# Mutating a minibinder against a DUF87 domain-containing protein

The target was a DUF87 domain-containing protein from Thermoprotei.

Target sequence: MLKSFKILIIGDVRRGKTTLTSKLVDVLAQLCGEDRITVLDFAPDYGGVGSRVSIRSKVRILRPEGLKAPRLMARNCSELWDYVRVNRSLTEEALRKYMSDPTPVLVINDLSIHLHTGDLSLLLKVMELPVLFIANSYYGDTLRDDCGLSDIERKTVEELMSRVDYIWRL

Starting binder sequence: NDKYPYEAGGYKFKTKADVEKYKELDNKAQEAAIKYVSAGYKKIAKGDDDDEEEDKEIAKLKKEADDARAELDDFLSKNALKAN

Here is the predicted structure of the unmutated complex.
């Protein structure tokens, strides 16, 4: 008995994750109505890292201001973890806002930004609210660090893979 | 890379023909994925989990999406370099 459908789209940078996600939102808006969809867009405010969704439909989009790209912006590990902490506060605020007014369809662009802490507990609660959950996440070798972030990210994405119904690896 | 002067989708290719084949296969894979997700949503939105014909159609669409991705990936492995 399938009560929800959970999809994770993964891959390295520039594999088309955000493009596919954007197209899915526009198709779903035609199927179920624009008011049935929420997009959480976690793409950082740093050019060339994580594409923002490009959606023609007028769906609710929650896009936190000030998201950082830790592996590209940080000059040392202390700064990297400060950025992860800033990002987590912003993504949690967006997730809680969704929880306060959920929609049947939830789409998350650049979910890995939330995953850098390794803590899935809030996300797993949120994932039970929609009937359709779609997220894309970085999962690759191009973004690197020597601070432990990439290891945490990979392990956390792999744990999340066991909690979804379908994985598209691009 | 002088041997791979054409770029699309984060990949580099030797010829324009390879770029066009990439675009064809990529579009096929995206269309198949969209059909699968759309069918899955429609089933869940109905709340009816005892429709064998619908379940068979969804399984068919999943296989088509998997096959289209595999065909694209095979083409890329043989004909493309990553554009990093």
């Amino acid at each position: 008995m399938l009560k929800s459908f959970k999809i994770l789209i993964i891959g390295d940078v520039r594999r088309g994750k955000t493009t596919l996600t954007s197209k899915l939102v526009d198709v779903l808006a035609q199927l179920c109505g624009e008011d049935r969809i929420t997009v959480l867009d976690f793409a950082p405010d740093y050019g060339g890292v994580g594409s923002r969704v490009s959606i023609r439909s007028k769906v609710r989009i929650l896009r936190p201001e000030g998201l950082k790209a830790p592996r590209l912006m940080a000059r040392n590990c202390s700064e990297l973890w400060d950025y992860v902490r800033v990002n987590r506060s912003l993504t949690e605020e967006a997730l809680r806002k969704y929880m306060s007014d959920p929609t049947p369809v939830l789409v998350i662009n650049d979910l890995s930004i939330h995953l850098h802490t390794g803590d899935l507990s809030l996300l797993l609660k949120v994932m039970e609210l929609p009937v359709l959950f779609i997220a894309n996440s970085y999962y690759g070798d191009t973004l690197r660090d020597d601070c432990g972030l990439s290891d945490i990210e990979r392990k956390t994405v792999e744990e999340l893979m066991s909690r979804v119904d379908y994985i598209w690896r691009l | 890379n002088d041997k791979y002067p054409y770029e699309a989708g984060g990949y580099k290719f030797k010829t324009k023909a390879d770029v066009e084949k990439y675009k064809e296969l990529d579009n096929k894979a995206q269309e198949a994925a969209i059909k699968y997700v759309s069918a899955g949503y429609k089933k869940i939105a109905k709340g009816d989990d005892d429709d064998e014909e619908e379940d068979k159609e969804i399984a068919k669409l999943k296989k088509e999406a998997d096959d289209a991705r595999a065909e694209l990936d095979d083409f890329l492995s043989k004909n493309a370099l990553k554009a990093n």

All structures and binding outcomes here were predicted, with no experimental measurements behind them.

## Design 1: Y36D

Y36D replaced a tyrosine in binder helix 1 that rested against target Phe5 and Tyr166. Predicted binding was greatly reduced, and the starting design remained the running best. No reliable complex emerged, probably because a short, charged aspartate was a poor partner for these aromatic rings.

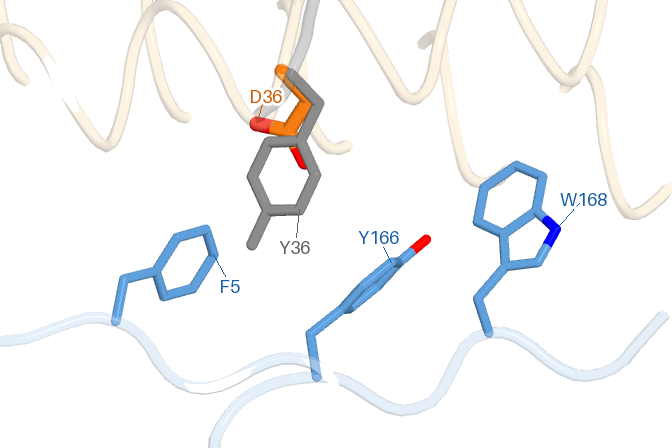
Y36D near target Phe5, Tyr166 and Trp168, with the old side chain gray, the new one orange and target residues blue. Each close-up shows one of several predicted models, with close polar atoms joined by dashes; a bond that most other predictions lack is treated as absent in the text.

## Design 2: I34R and Y36P

I34R and Y36P changed helix 1, where Ile34 touched target Leu24 and Val27, and Tyr36 met target Phe5 and Tyr166. Predicted affinity fell sharply. The binder could not be placed with confidence. Arginine brought charge to a nonpolar patch and proline tends to break helices, so either could have been responsible.

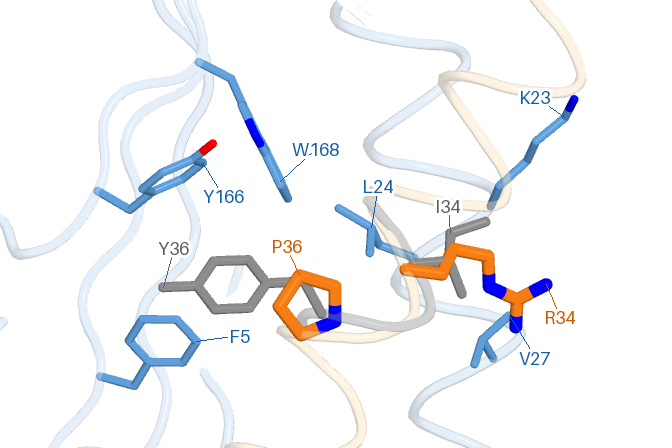
I34R and Y36P laid onto the earlier pose, near target Phe5, Leu24, Val27 and Tyr166.

## Design 3: I44L, K62M and R69V

I44L altered a helix 1 contact with target Ser4, Phe5 and Val131. In helix 2, K62M and R69V replaced residues touching target Tyr166 and Leu170, respectively. The design underperformed the running best in silico.

Leu44 lay along target residues Leu2 to Phe5 but left Val131, Met62 kept target Tyr166, and Val69 met target Trp168 instead of Leu170. Losing the long, charged arginine may have mattered, although no mutation was isolated.

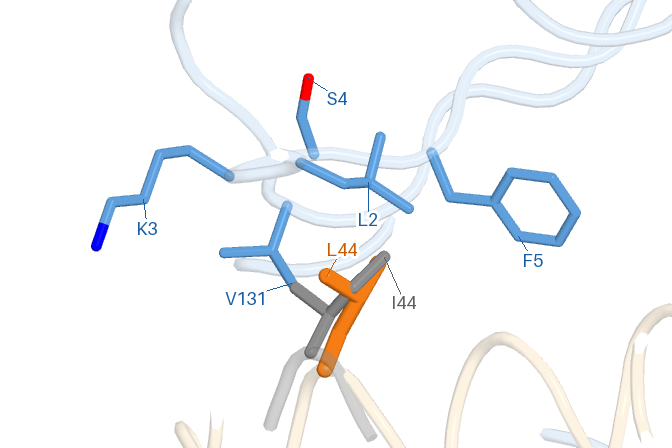
I44L beside target Leu2, Lys3, Ser4, Phe5 and Val131.

## Design 4: V37M and I44M

V37M and I44M lengthened two helix 1 side chains. Val37 had touched target Ile7 and Leu24, and Ile44 target Ser4, Phe5 and Val131. Predicted binding improved, making this the running best.

Met37 additionally reached target Leu28 and Ile134, while Met44 exchanged target Phe5 for Leu2 and Leu132. Flexible methionines plausibly reached further into the hydrophobic surface, though their separate contributions were unknown.

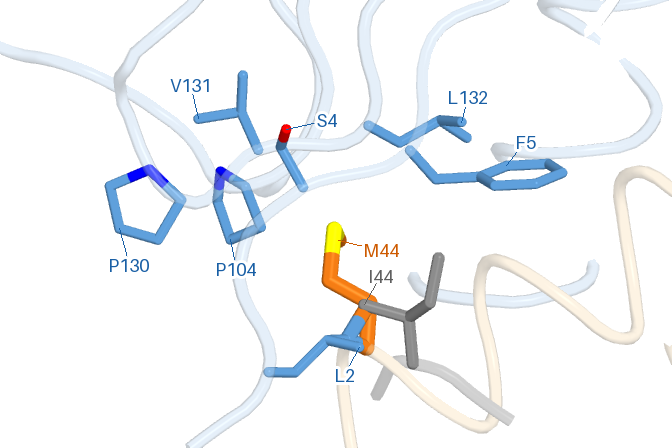
I44M among target Leu2, Ser4, Phe5, Val131 and Leu132.

## Design 5: Y41L

Y41L removed a helix 1 ring that lay against target Leu31, Cys32, Val105 and Leu132. Predicted affinity fell steeply. Leu41 touched target Leu28 and Leu132, but the binder shifted and lost the contacts of its Gly10 and Tyr11 with target Arg15. In this background, the larger tyrosine apparently helped hold the pose.

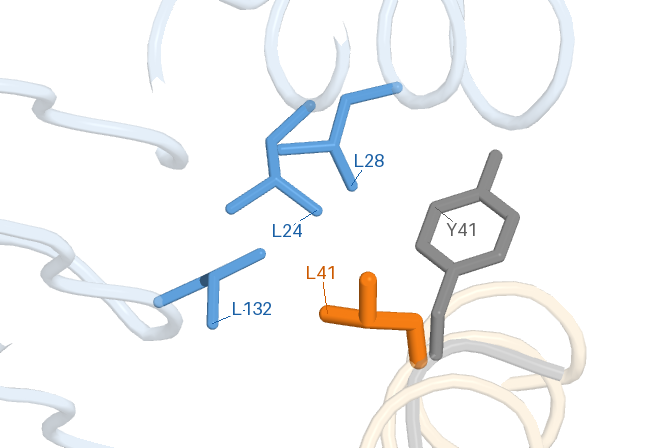
Y41L near target Leu24, Leu28 and Leu132, with the old binder laid onto the new pose.

## Design 6: A65L

A65L enlarged a helix 2 residue touching target Tyr166. Predicted binding was essentially unchanged, and the mutation was not kept. Leu65 also reached target Trp168, and in a shifted pose binder Asp26 formed a salt bridge with target Lys23. Lost contacts with target Arg15 may have offset these gains.

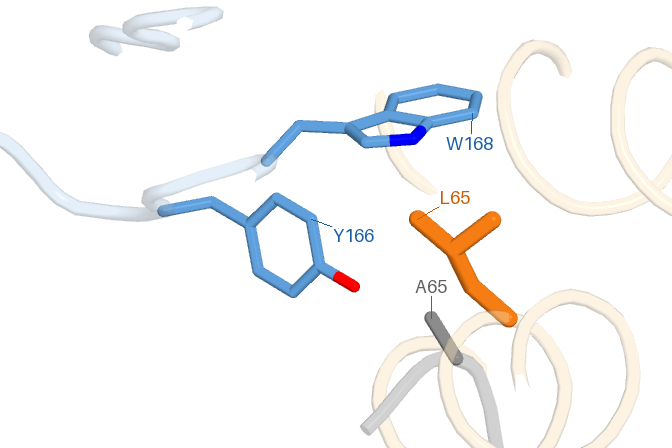
A65L beside target Tyr166 and Trp168.

## Design 7: Y11W and Y41N

Y11W changed a strand 2 tyrosine that leaned on and hydrogen-bonded to target Arg15. Y41N replaced the ring contacting target Leu31, Cys32, Val105 and Leu132. The pair underperformed severely in silico and gave no dependable pose. A small, polar asparagine probably suited that nonpolar patch poorly, but the bulky tryptophan could also have contributed.

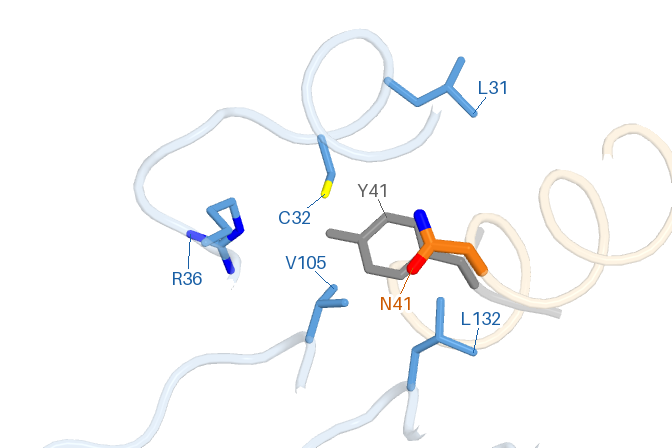
Y41N near target Leu31, Cys32, Val105 and Leu132.

## Design 8: S38A

S38A removed the hydroxyl from a helix 1 serine that only grazed target Leu31. Predicted affinity rose, and this design became the running best. Ala38 settled against target Leu28, binder Ala29 gained target Trp168, and binder Ile34 gained target Leu20 and Lys23, although some other contacts lapsed. Alanine likely helped by favoring the helix and matching its leucine-rich surroundings.

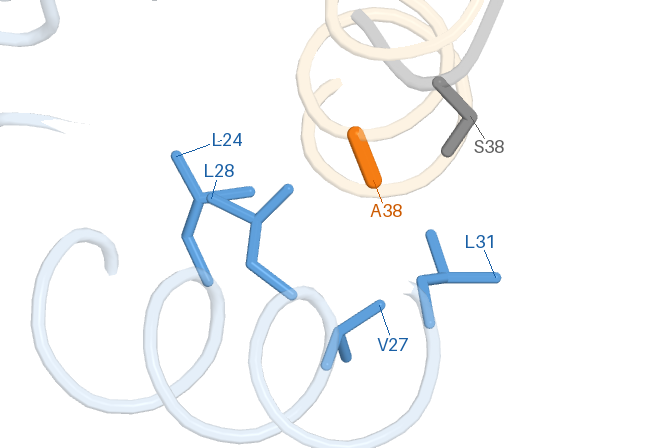
S38A near target Leu24, Val27, Leu28 and Leu31.

## Design 9: Q30A and Y41F

In helix 1, Q30A shortened a residue touching target Leu20. Y41F altered a tyrosine that now contacted target Cys32 and Val105 and hydrogen-bonded to target Arg36. Predicted binding was strongly reduced, with no trustworthy pose. Phenylalanine lacked the hydroxyl for hydrogen bonding and alanine lacked glutamine's reach, so either loss might have mattered.

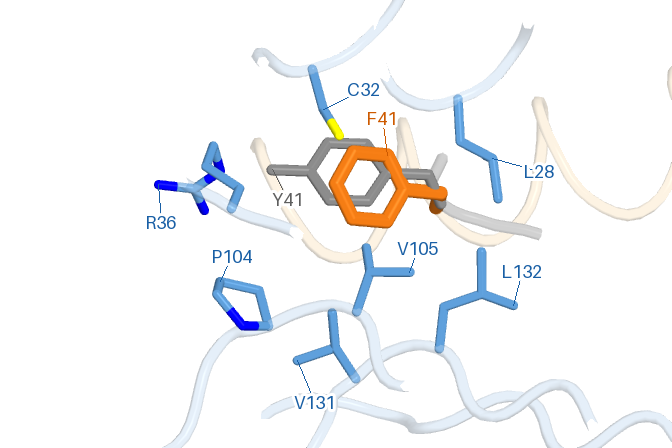
Y41F near target Cys32, Arg36, Val105 and Leu132.

## Design 10: A33V, G40I and Y41L

A33V, G40I and Y41L all lay in helix 1. Ala33 had touched target Trp168, Gly40 had skimmed target Phe5 and Leu132, and Tyr41 had engaged target Cys32, Arg36 and Val105. The combination outperformed the running best in silico and replaced it.

Val33 added target Leu20 and Tyr166, Ile40 covered target Leu2 and Phe5, and Leu41 met target Leu28, Cys32 and Leu132. Y41L alone had been costly in an earlier background, so the added nonpolar bulk nearby, or the inherited Ala38, may have made the ring dispensable.

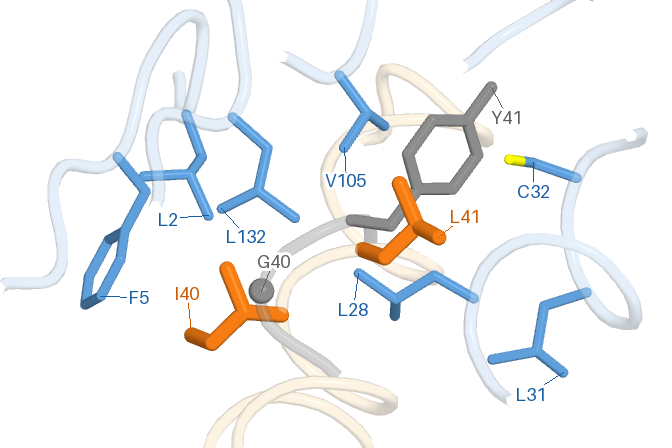
Y41L and G40I among target Leu2, Phe5, Leu28, Cys32 and Leu132.

## Design 11: G9A, I34M and D66P

G9A changed a loop glycine that brushed target Arg14 and Arg15. I34M altered the helix 1 contact with target Leu20, Leu24 and Val27, and D66P replaced a helix 2 aspartate hydrogen-bonded to target Tyr166. Predicted affinity fell far below that of the running best.

The pose moved. Ala9 made a backbone hydrogen bond to target Arg15, Met34 retained only target Val27, and Pro66 touched target Tyr166 without the hydrogen bond. Helix distortion and poorer packing were both plausible causes.

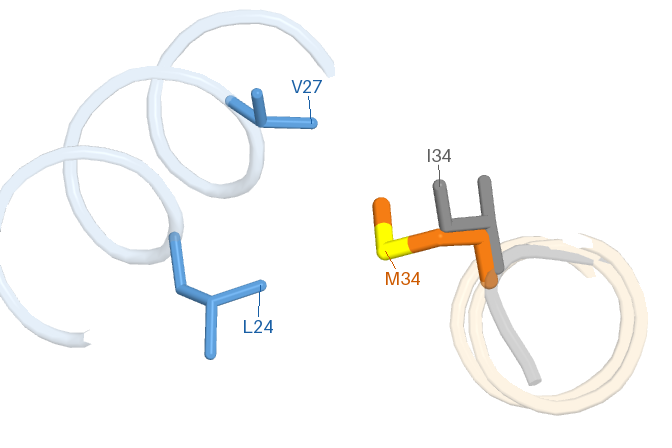
I34M near target Leu24 and Val27, with the old binder laid onto the new pose.

## Design 12: A29P, Y36Q and R69L

A29P and Y36Q changed helix 1 residues touching target Trp168 and Tyr166, respectively. R69L replaced a helix 2 arginine that lay against target Trp168 and Leu170 and hydrogen-bonded to the backbone of target Arg169. Predicted binding was drastically reduced, and the binder's placement became uncertain. A proline within the helix, a missing ring and a lost hydrogen-bond donor could each have contributed.

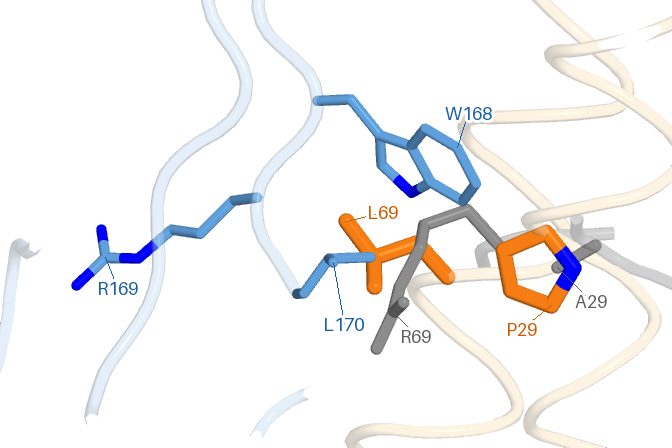
R69L and A29P near target Trp168, Arg169 and Leu170.

## Design 13: Y11D and K43A

Y11D replaced the strand 2 partner of target Arg15, and K43A trimmed a helix 1 lysine touching target Leu2. Predicted affinity stayed about level, and neither mutation was carried forward. Asp11 formed a salt bridge with target Arg15, which also gained a hydrogen bond to the binder's Gly9 backbone. Ala43 scarcely reached target Leu2. Charge pairing may have substituted for the tyrosine's contacts.

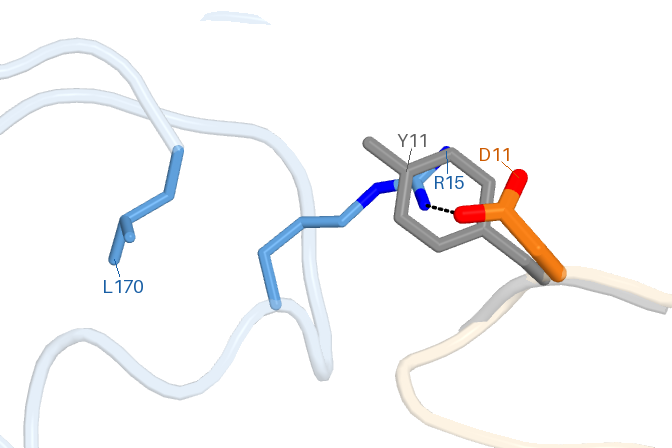
Y11D with target Arg15 and Leu170.

## Design 14: L41Y and R69K

L41Y restored tyrosine where leucine touched target Leu28, Cys32 and Leu132. R69K exchanged the arginine that engaged target Trp168, Arg169 and Leu170. Predicted binding was practically unchanged, so the running best stood.

Tyr41 added target Val105, while Lys69 lost target Leu170 but kept Trp168 and the backbone hydrogen bond. Both swaps seemed tolerable here, although opposing effects could have cancelled.

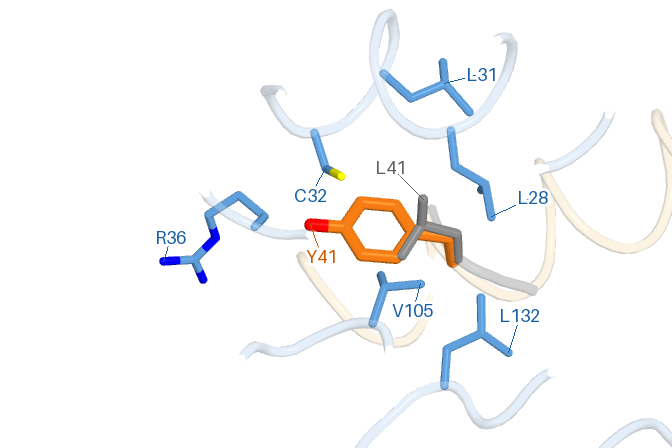
L41Y among target Leu28, Cys32, Val105 and Leu132.

## Design 15: R69Q

R69Q put a shorter, neutral residue at the same helix 2 contact with target Trp168, Arg169 and Leu170. Predicted affinity fell. Gln69 kept target Trp168 and hydrogen-bonded to target Tyr166, but lost Leu170 and the Arg169 backbone. Together with the lysine result, this suggested that a long, positive side chain best reached the end of the target chain.

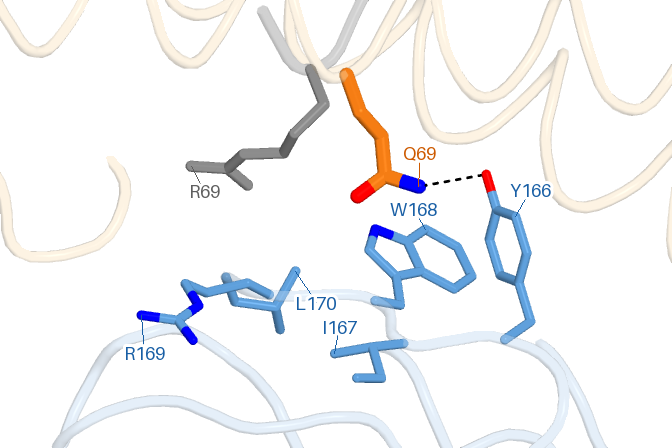
R69Q beside target residues Tyr166 to Leu170.

## Design 16: A29L

A29L enlarged the helix 1 alanine resting against target Trp168. The design underperformed by a wide margin in silico. Despite its size, Leu29 hardly contacted that ring. Binder Val33 and Ile34 also lost target Leu20, and binder Leu41 lost target Leu28. A small residue probably let the helix sit more snugly.

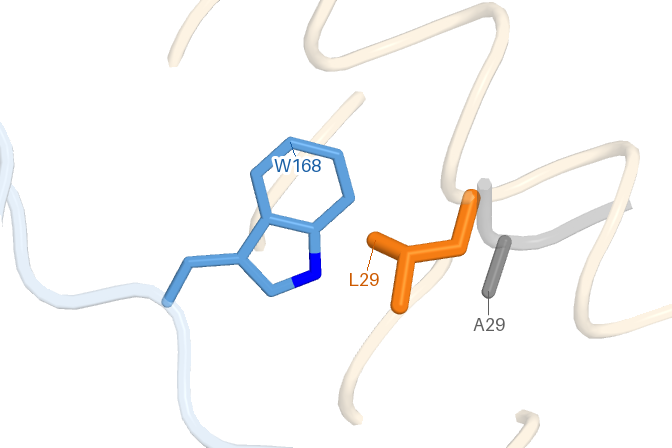
A29L beside target Trp168.

## Design 17: V33N and I34G

V33N and I34G changed neighbors in helix 1. Val33 had contacted target Leu20, Tyr166 and Trp168, and Ile34 target Leu20, Leu24 and Val27. Predicted binding was much reduced.

In a shifted pose, Asn33 hydrogen-bonded to target Tyr166 and touched Trp168, which Gly34 only grazed. New hydrogen bonds apparently could not replace the hydrophobic packing, and glycine may also have loosened the helix.

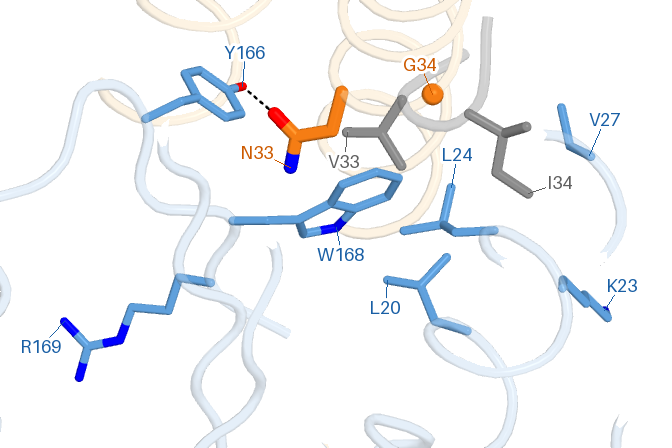
V33N and I34G near target Leu20, Leu24, Val27, Tyr166 and Trp168.

## Design 18: Y22F, I34G and M44W

Y22F, I34G and M44W all altered helix 1. Tyr22 had no consistent target contact, Ile34 touched target Leu20, Leu24 and Val27, and Met44 touched target Leu2, Ser4, Val131 and Leu132. Predicted affinity fell, leaving the running best in place.

The binder moved, with Phe22 still making no steady contact and Gly34 merely brushing target Trp168. Trp44 reached target Leu2, Cys32, Pro104, Val105 and Leu132. Losing isoleucine was a likely cost, though it was not isolated.

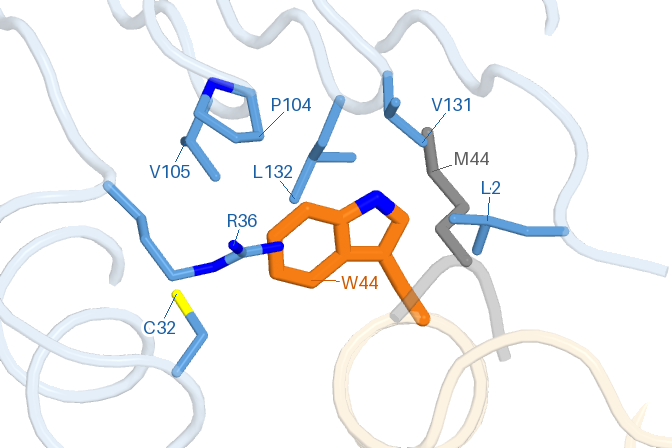
M44W among target Leu2, Cys32, Pro104, Val105 and Leu132.

## The final design

Design 10 was the best overall, with predicted binding greatly improved over the start. It carried A33V, V37M, S38A, G40I, Y41L and I44M.

Final binder sequence: NDKYPYEAGGYKFKTKADVEKYKELDNKAQEAVIKYMAAILKKMAKGDDDDEEEDKEIAKLKKEADDARAELDDFLSKNALKAN

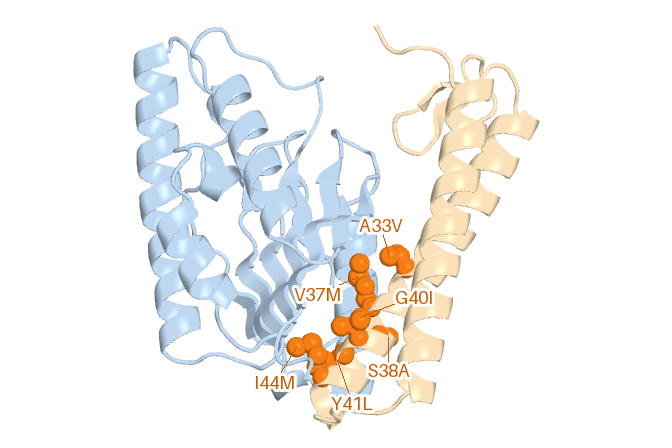
The final complex, with the target pale blue, the binder pale orange and side chains that differ from the start as orange spheres.

## What this target wanted from a binder

The predictions favored a continuous nonpolar face on binder helix 1. Val33 and Ile34 covered the target from Trp168 across to Leu20, Leu24 and Val27, and Met37 reached target Ile7 and Ile9. Binder Ile40, Leu41 and Met44 extended the face toward target Leu2, Phe5 and Leu132. Alanine was preferred at binder positions 29 and 38, and tyrosine at 36. Position 41 accepted tyrosine or leucine, but leucine only once its neighbors had changed.

Around this face, the predictions favored arginine or probably lysine at binder position 69, bonded to the backbone of target Arg169. Tyrosine or aspartate at binder position 11 could partner target Arg15, and binder Lys62 and Asp66 flanked target Tyr166.

The predictions argued against bulk at binder position 29, aspartate at 36 and glutamine at 69. Designs with helical prolines, asparagine at 33 or 41, or a replacement for Ile34 also underperformed in silico, although those warnings came only from combined mutations.